The target was a bacterial CENP-V/GFA domain-containing protein: MTDQSVRMLAGRCLCGAVHFVVADEFRYAANCHCVDCRRTTGSAFKPFAGIERAKFTVTEGADHLQTYGEENAHNGRCGKCGSFLYSVVRDGDYVHVALGPLADEPTIRPSEHIFVGSKAPWYTINDELPQYWAHVAHGPPINR

The starting nanobody, numbered sequentially along its chain, was: EVQLVESGGGLVQAGGSLRLSCVASGIDMGDKAMAWYRQPPGNERDWVATIVDDIGQLADSVKGRFTVSRDNAKNTLYLQMNSLEPEDTATYYCWDAGIYIWGQGTLVTVSS

Modelled complex:
């Protein structure tokens, strides 16, 4: 009989005050170009992956987390260094984990760009992934 | 304390019009992506409209009848609903794409 175990991915903020783990079982991943994601990360877009909230655990430094929003819908970052780490979404059932803070590489890769309607004009998308003007449920890709 | 509060719902006869408002507080709406959803009685929430910056897109079922817009001076998102049909009966919700919050909803009832 072969033992089955779930690969766990470690992540952390810049200063190391906050550590988390997440199962390598992400359900989806995307690059979000909405202005909130750009402002929150200070970047052209937020690469993230979504997973059930129960499969994501802050293992160290929970008392250093700073949240913006409410319990079931918020952004989480390190309160000491400001690193953006995750968002709680879908009425608290899912977490969108930022890919940049991961120390271990996830199996999943982003499969689309969303909210390209507010893409930074100084950034050029160089891949062939589908580009959605807003959410994937809000219409077909604009580059197909 | 970020809040979205919808208003403007009510009872209207088919063919009528309503304008819904969603006032944001604790957050500057600005150029953010915002959306309207609706939940018909006994059903799941359906997407209605999305605005990104000043450009709106509508679901196919409401194109030509509804318009989404916003007034940043009032920190308010609008849904103008014309030529209403009984199938438009639902609770309408405002949604912020950036921090994933919902308003509490406003009921629209369209009678035949």
């Amino acid at each position: 009989m072969t033992d089955q175990s779930v690969r766990m991915l470690a992540g952390r903020c810049l200063c190391g005050a906050v550590h988390f783990v997440v199962a390598d079982e992400f359900r989806y991943a995307a690059n979000c170009h909405c202005v909130d994601c750009r402002r929150t990360t200070g970047s052209a877009f937020k690469p993230f992956a979504g997973i059930e909230r129960a499969k994501f655990t802050v293992t160290e430094g929970a008392d250093h987390l700073q949240t913006y929003g409410e319990e079931n819908a918020h952004n989480g970052r390190c309160g000491k260094c400001g690193s953006f780490l995750y968002s709680v979404v879908r009425d608290g059932d899912y977490v969108h984990v930022a890919l940049g803070p991961l120390a271990d590489e996830p199996t999943i890769r982003p499969s689309e760009h969303i909210f390209v309607g507010s893409k930074a004009p100084w950034y050029t998308i160089n891949d062939e992934l589908p580009q959605y003007w807003a959410h994937v449920a809000h219409g077909p890709p604009i580059n197909r | 304390e970020v809040q979205l509060v919808e208003s403007g719902g009510g009872l209207v006869q088919a063919g009528g019009s309503l304008r819904l408002s969603c006032v944001a507080s604790g957050i500057d709406m600005g150029d953010k992506a915002m959306a309207w959803y609706r939940q018909p009685p006994g059903n799941e929430r359906d997407w209605v409209a999305t605005i990104v910056d000043d450009i709106g897109q509508l679901a196919d079922s409401v194109k030509g009848r509804f318009t989404v817009s916003r007034d940043n001076a009032k920190n308010t998102l609008y849904l103008q609903m014309n030529s209403l049909e009984p199938e438009d009966t639902a609770t309408y919700y405002c949604w912020d794409a950036g921090i994933y919050i919902w308003g509490q909803g406003t009921l629209v009832t369209v009678s035949s």

Every structure and binding effect described here, however plausible, was predicted rather than measured.

The first mutant, D53N in CDR2, left computed binding about where it was. The binder's Asp53 had no steady partner, whereas asparagine hydrogen-bonded to the backbone of target Gly117. That bond brought no clear benefit, and the starting design remained the parent, the best design so far.

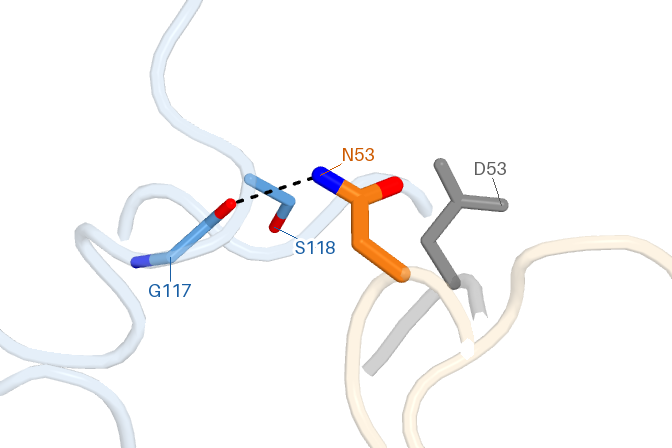
D53N near target Gly117 and Ser118, with the old side chain gray, the new one orange and target residues blue. In every panel, a dashed line is a polar contact in that particular model; some don't hold up in repeat predictions, and the text doesn't count them.

I27K, in CDR1, gave a predicted loss. Isoleucine had only grazed target Tyr68, and lysine only grazed target Asp36, forming no salt bridge. Elsewhere, binder Tyr100 lost its packing on target Ser87, but these small changes offered little explanation.

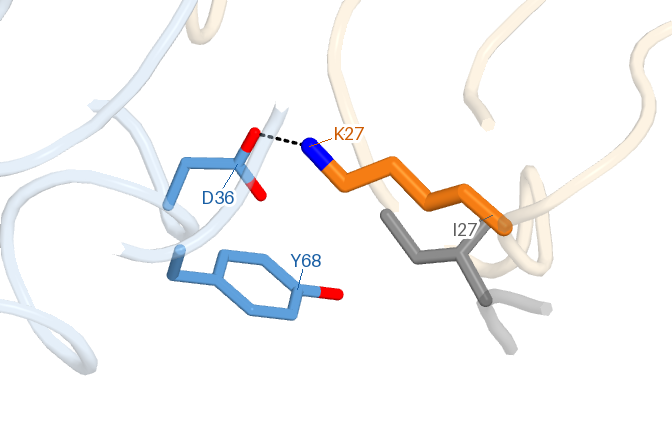
I27K with target Asp36 and Tyr68.

G26P/V52R came out far behind in the prediction, and the nanobody could not be placed reliably. In the parent, Gly26 of CDR1 brushed target Tyr68, while Val52 of CDR2 rested against target Ser118 and Trp133. Proline may have strained its loop, or arginine may have been too large for valine's place.

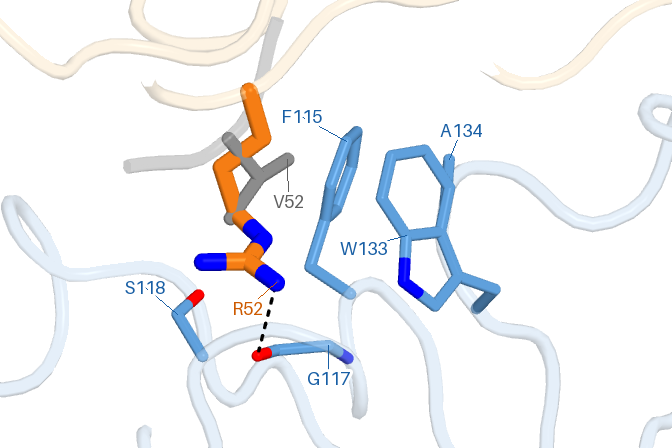
V52R among target Phe115, Ser118 and Trp133.

With Q57V/G98R, computed binding dropped steeply, again leaving no trustworthy pose. Gln57 in CDR2 had lain against target Trp133, and Gly98 in CDR3 had skimmed target Asp36 and Asn75. Arginine could complement that aspartate in charge, but perhaps there was no room for it; the valine may also have contributed.

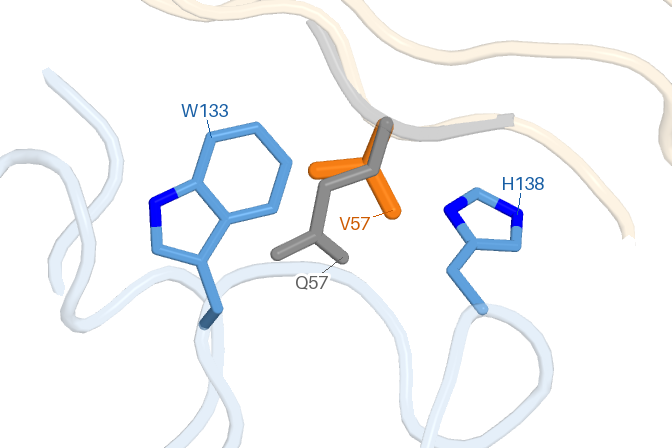
Q57V laid onto the parent's pose, beside target Trp133 and His138.

D96E, in CDR3, made no real difference to the modelled interaction. The binder's Asp96 sat close to target Asp36, and the longer glutamate preserved this pairing of negative charges, so any repulsion presumably remained.

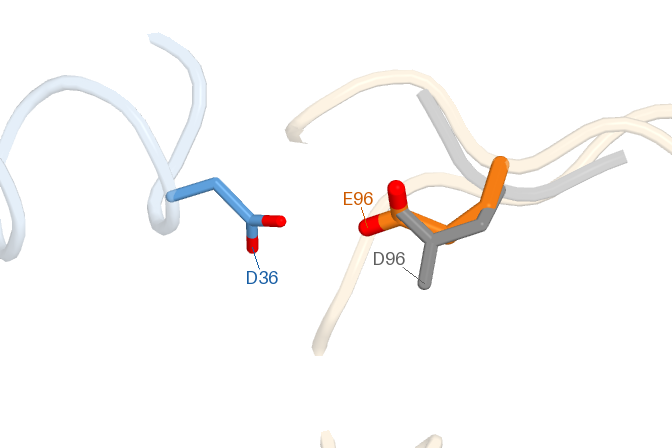
D96E next to target Asp36.

D31S/Q57Y/Y100M brought a large predicted loss, with no dependable placement. Asp31 in CDR1 had touched target Val35 and formed a salt bridge with target Arg39. Tyr100 in CDR3 had hydrogen-bonded to target Lys46 and leaned on target Ser87 and Val89. The charge and the aromatic ring were removed just as position 57 grew bulkier, so no single cause could be identified.

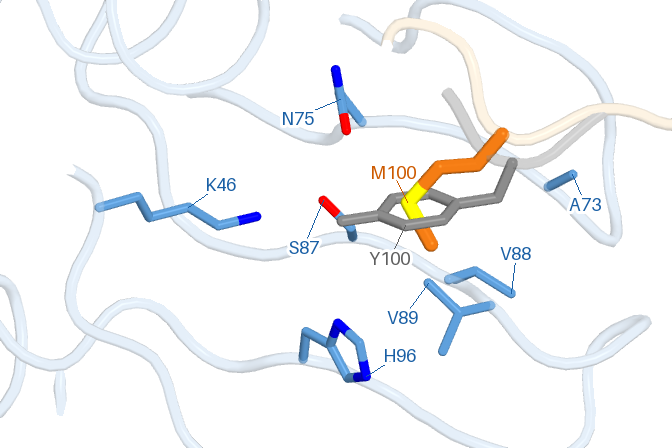
Y100M laid onto the parent's pose, near target Lys46, Ser87 and Val89.

V52H made the modelled interaction much weaker. Histidine kept valine's contacts with target Ser118 and Trp133, reached target Gly117 and even hydrogen-bonded to the serine. However, binder Val2 and Ile99 both lost target Tyr68, and binder Tyr100 lost target Ser87. Accommodating a rigid ring here may have cost packing elsewhere.

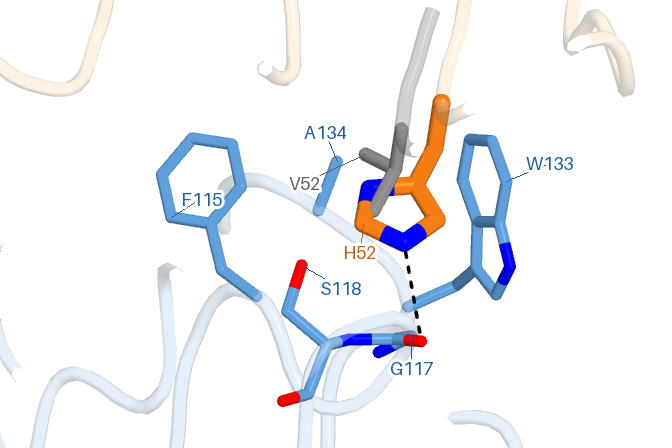
V52H with target Gly117, Ser118 and Trp133.

V52Q/Q57K came out ahead in the prediction and became the parent. Where valine had offered only packing, Gln52 hydrogen-bonded to the side chain of target Ser118 and the backbones of target Ser118 and Trp133. Binder Lys57 stayed against that tryptophan, and the backbone of binder Gly98 gained a bond to target Asp36. A flexible amide seemed to suit these polar groups, although neither mutation was tested alone.

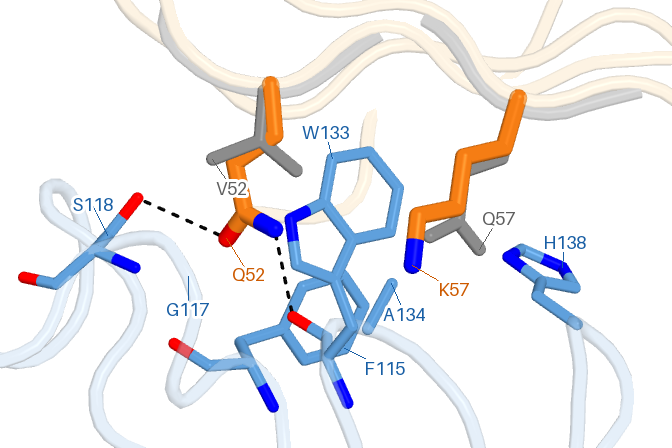
V52Q/Q57K with target Gly117, Ser118, Trp133 and His138.

Computed binding held level with Y100F, which was not kept. Phenylalanine retained tyrosine's packing on target Ser87 and Val89, though not on target His96. In this pose, the hydroxyl appeared dispensable.

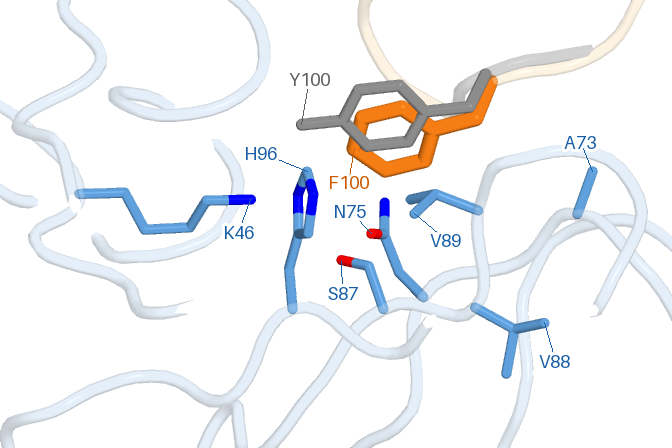
Y100F near target Ser87, Val89 and His96.

D31G/K57E/G98D sent computed binding sharply down. Gly31 gave up the salt bridge to target Arg39, and Asp98 pressed a negative charge against target Asp36, while Glu57 still lay on target Trp133. The pose shifted, and binder Tyr37 and Thr50 lost their hydrogen bonds to target His138. Both the missing attraction and the new repulsion were plausible causes.

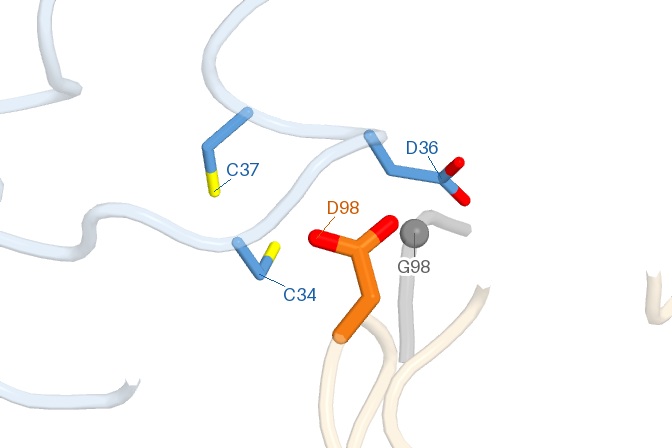
G98D beside target Cys34, Asp36 and Cys37.

I99N, in CDR3, produced a predicted gain and was carried forward. Isoleucine had packed against target Tyr68; in a shifted pose, asparagine met target Ala73 and made a backbone-to-backbone hydrogen bond with target Arg90. Binder Glu1 reached target Glu70 and Asn72, and binder Asp96 moved clear of target Asp36. The benefit may have come from this resettling more than from the amide itself.

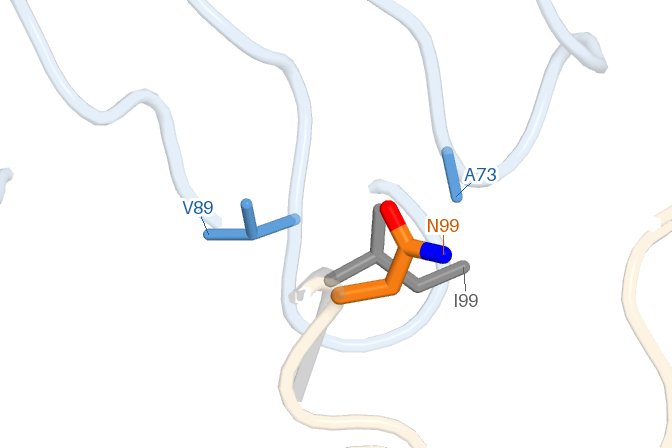
I99N near target Ala73 and Val89, with the old binder laid onto the new pose.

I55R, in CDR2, roughly tied with the parent in the prediction and was set aside. It exchanged packing on target Trp133 for a hydrogen bond to the backbone of target Gly117, apparently an even trade.

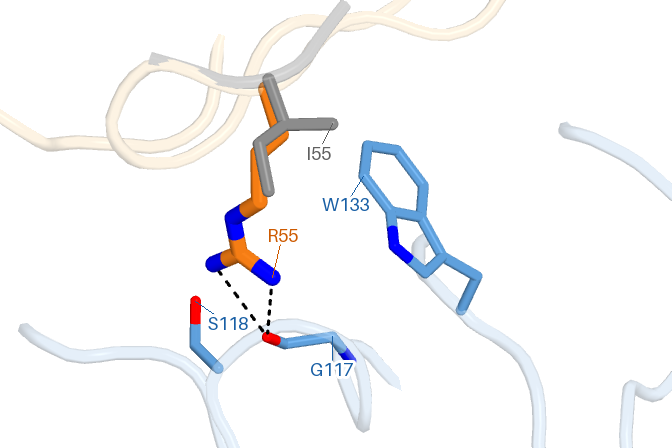
I55R with target Gly117, Ser118 and Trp133.

The modelled interaction got weaker with Q52L/K57R. Leucine still touched target Gly117 and Trp133, but glutamine's hydrogen bonds were gone. Since arginine lay against the tryptophan as lysine had, the lost bonds at position 52 were the likelier explanation.

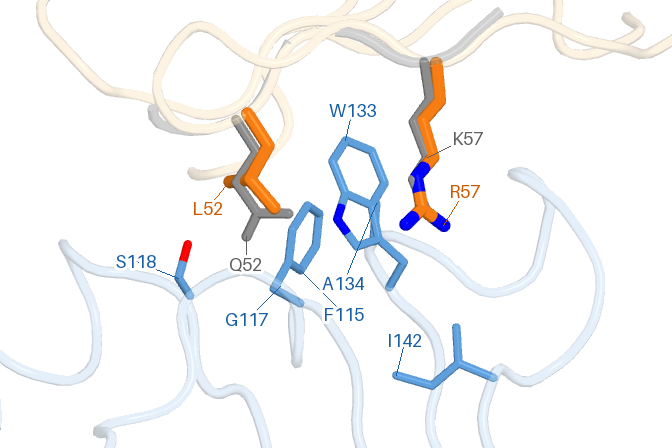
Q52L/K57R among target Gly117, Ser118 and Trp133.

A35P/K57H/Y100F fell far behind in the prediction. Ala35 in CDR1 had lightly touched target His138, while proline found no steady partner; His57 lay against target Trp133 and His138. The pose moved, and the ring at binder position 100 left target Arg90 and His96 for target Ala73, His74 and Asn75. Proline may have distorted the backbone, but its effect was not isolated.

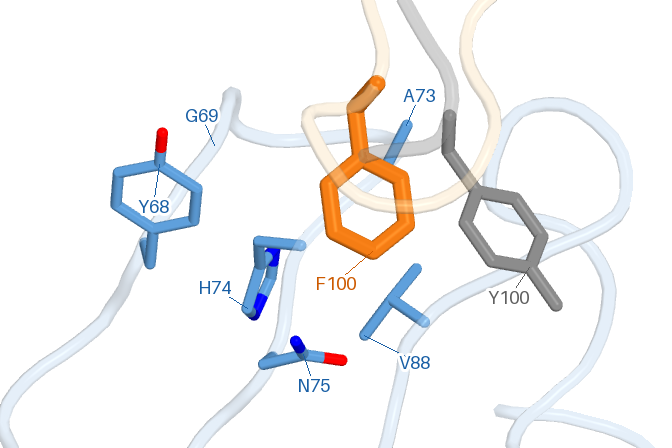
Y100F near target Ala73, His74 and Asn75, with the old binder laid onto the new pose.

For N99Q/Y100F, computed binding went down. Gln99 lost the backbone bond to target Arg90 and made only glancing contacts, while Phe100 left target Arg90 and His96 and merely brushed target Ala73. Y100F had been neutral before I99N, so either glutamine was responsible or the hydroxyl mattered more in the newer pose.

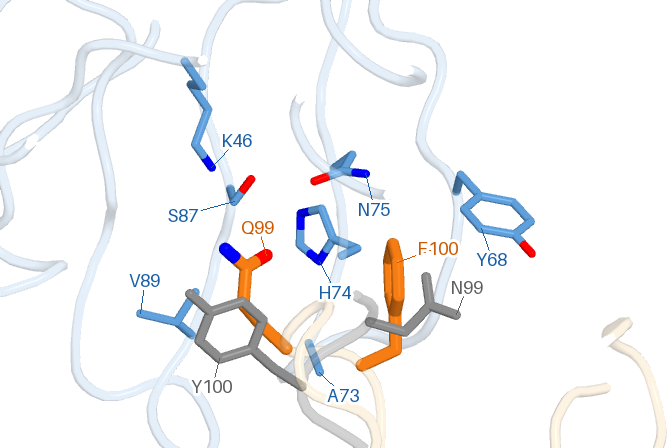
N99Q/Y100F near target Ala73, Asn75 and Val89, with the old binder laid onto the new pose.

D31G on its own caused a large predicted loss. The salt bridge to target Arg39 disappeared, and glycine barely reached target Val35. Contacts also changed at the binder's N-terminus, but the simplest reading was that this charge pair anchored CDR1.

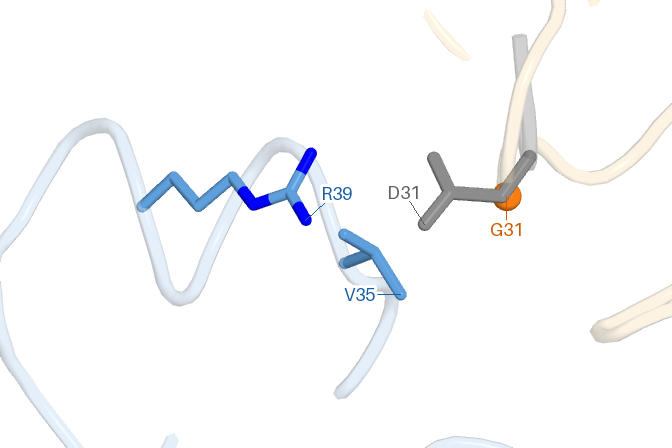
D31G with target Val35 and Arg39.

A33L/G98D greatly weakened the modelled interaction and left the pose uncertain. Ala33 in CDR1 had sat against target Phe115, and binder Gly98 had just reached target Val89. Enlarging either small residue could have crowded the interface, and the added acid may have been repelled by target Asp36.

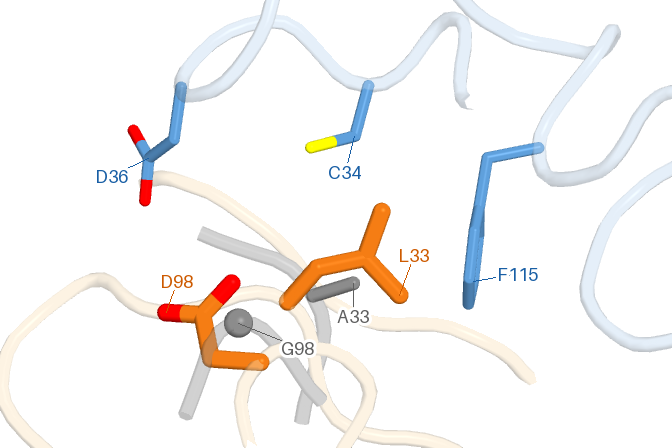
A33L/G98D with target Cys34, Asp36 and Phe115.

With D53E/N99S/Y100W, computed binding went up, and all three mutations were kept. Binder Asp53 had only grazed target Ser118; the longer glutamate hydrogen-bonded to it and reached target Val35, although binder Gln52 lost its bond to that serine's backbone. Ser99 preserved the backbone bond to target Arg90. Trp100 kept tyrosine's packing on target Arg90 and His96 and extended to target Tyr28 and His135. Greater reach and a broader ring could both have helped, but their shares were not separated.

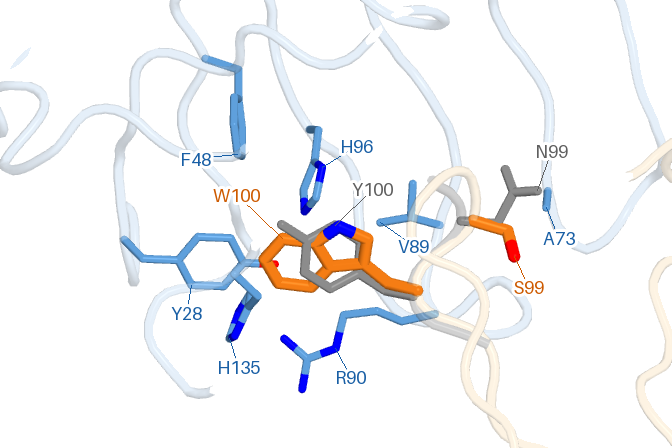
N99S/Y100W among target Tyr28, Arg90, His96 and His135.

That mutant was the best overall. It carried V52Q/D53E/Q57K/I99S/Y100W and came out far ahead of the start in the prediction, with a confidently modelled interface. Its sequence was: EVQLVESGGGLVQAGGSLRLSCVASGIDMGDKAMAWYRQPPGNERDWVATIQEDIGKLADSVKGRFTVSRDNAKNTLYLQMNSLEPEDTATYYCWDAGSWIWGQGTLVTVSS

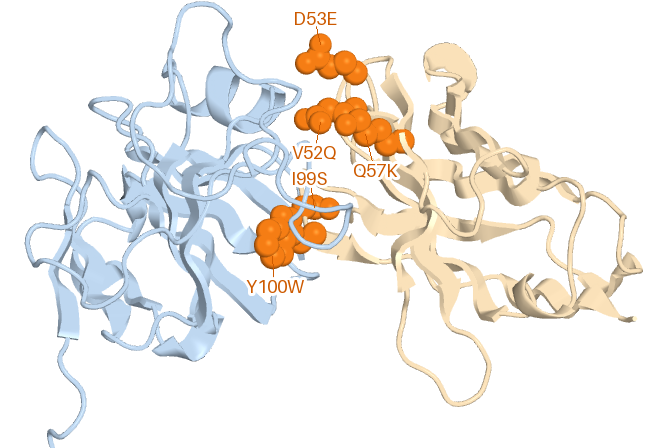
The final complex, with the target pale blue, the binder pale orange and side chains that differ from the start as orange spheres.

So what did this target want from a binder? In CDR1, the predictions favored an acid at position 31 facing target Arg39, with a small Ala33 against target Phe115. In CDR2, they favored a flexible, hydrogen-bonding glutamine at 52 beside target Ser118 and Trp133, accompanied by Glu53 and Lys57. In CDR3, they favored a compact polar residue at 99, its backbone paired with target Arg90, and a broad aromatic ring at 100. The binder's Tyr37, Trp47, Thr50 and Trp95 gathered around target His138, though they were never varied.

The clearest things to avoid were removing the acid at binder position 31 and placing histidine at 52. Arginine or leucine at 52, charged replacements for Gly98, leucine at 33 and proline at 26 or 35 also accompanied predicted losses, though only in combination with other mutations. An extra hydrogen bond was not enough by itself: the predictions seemed to reward new contacts only when the rest of the interface could accommodate them.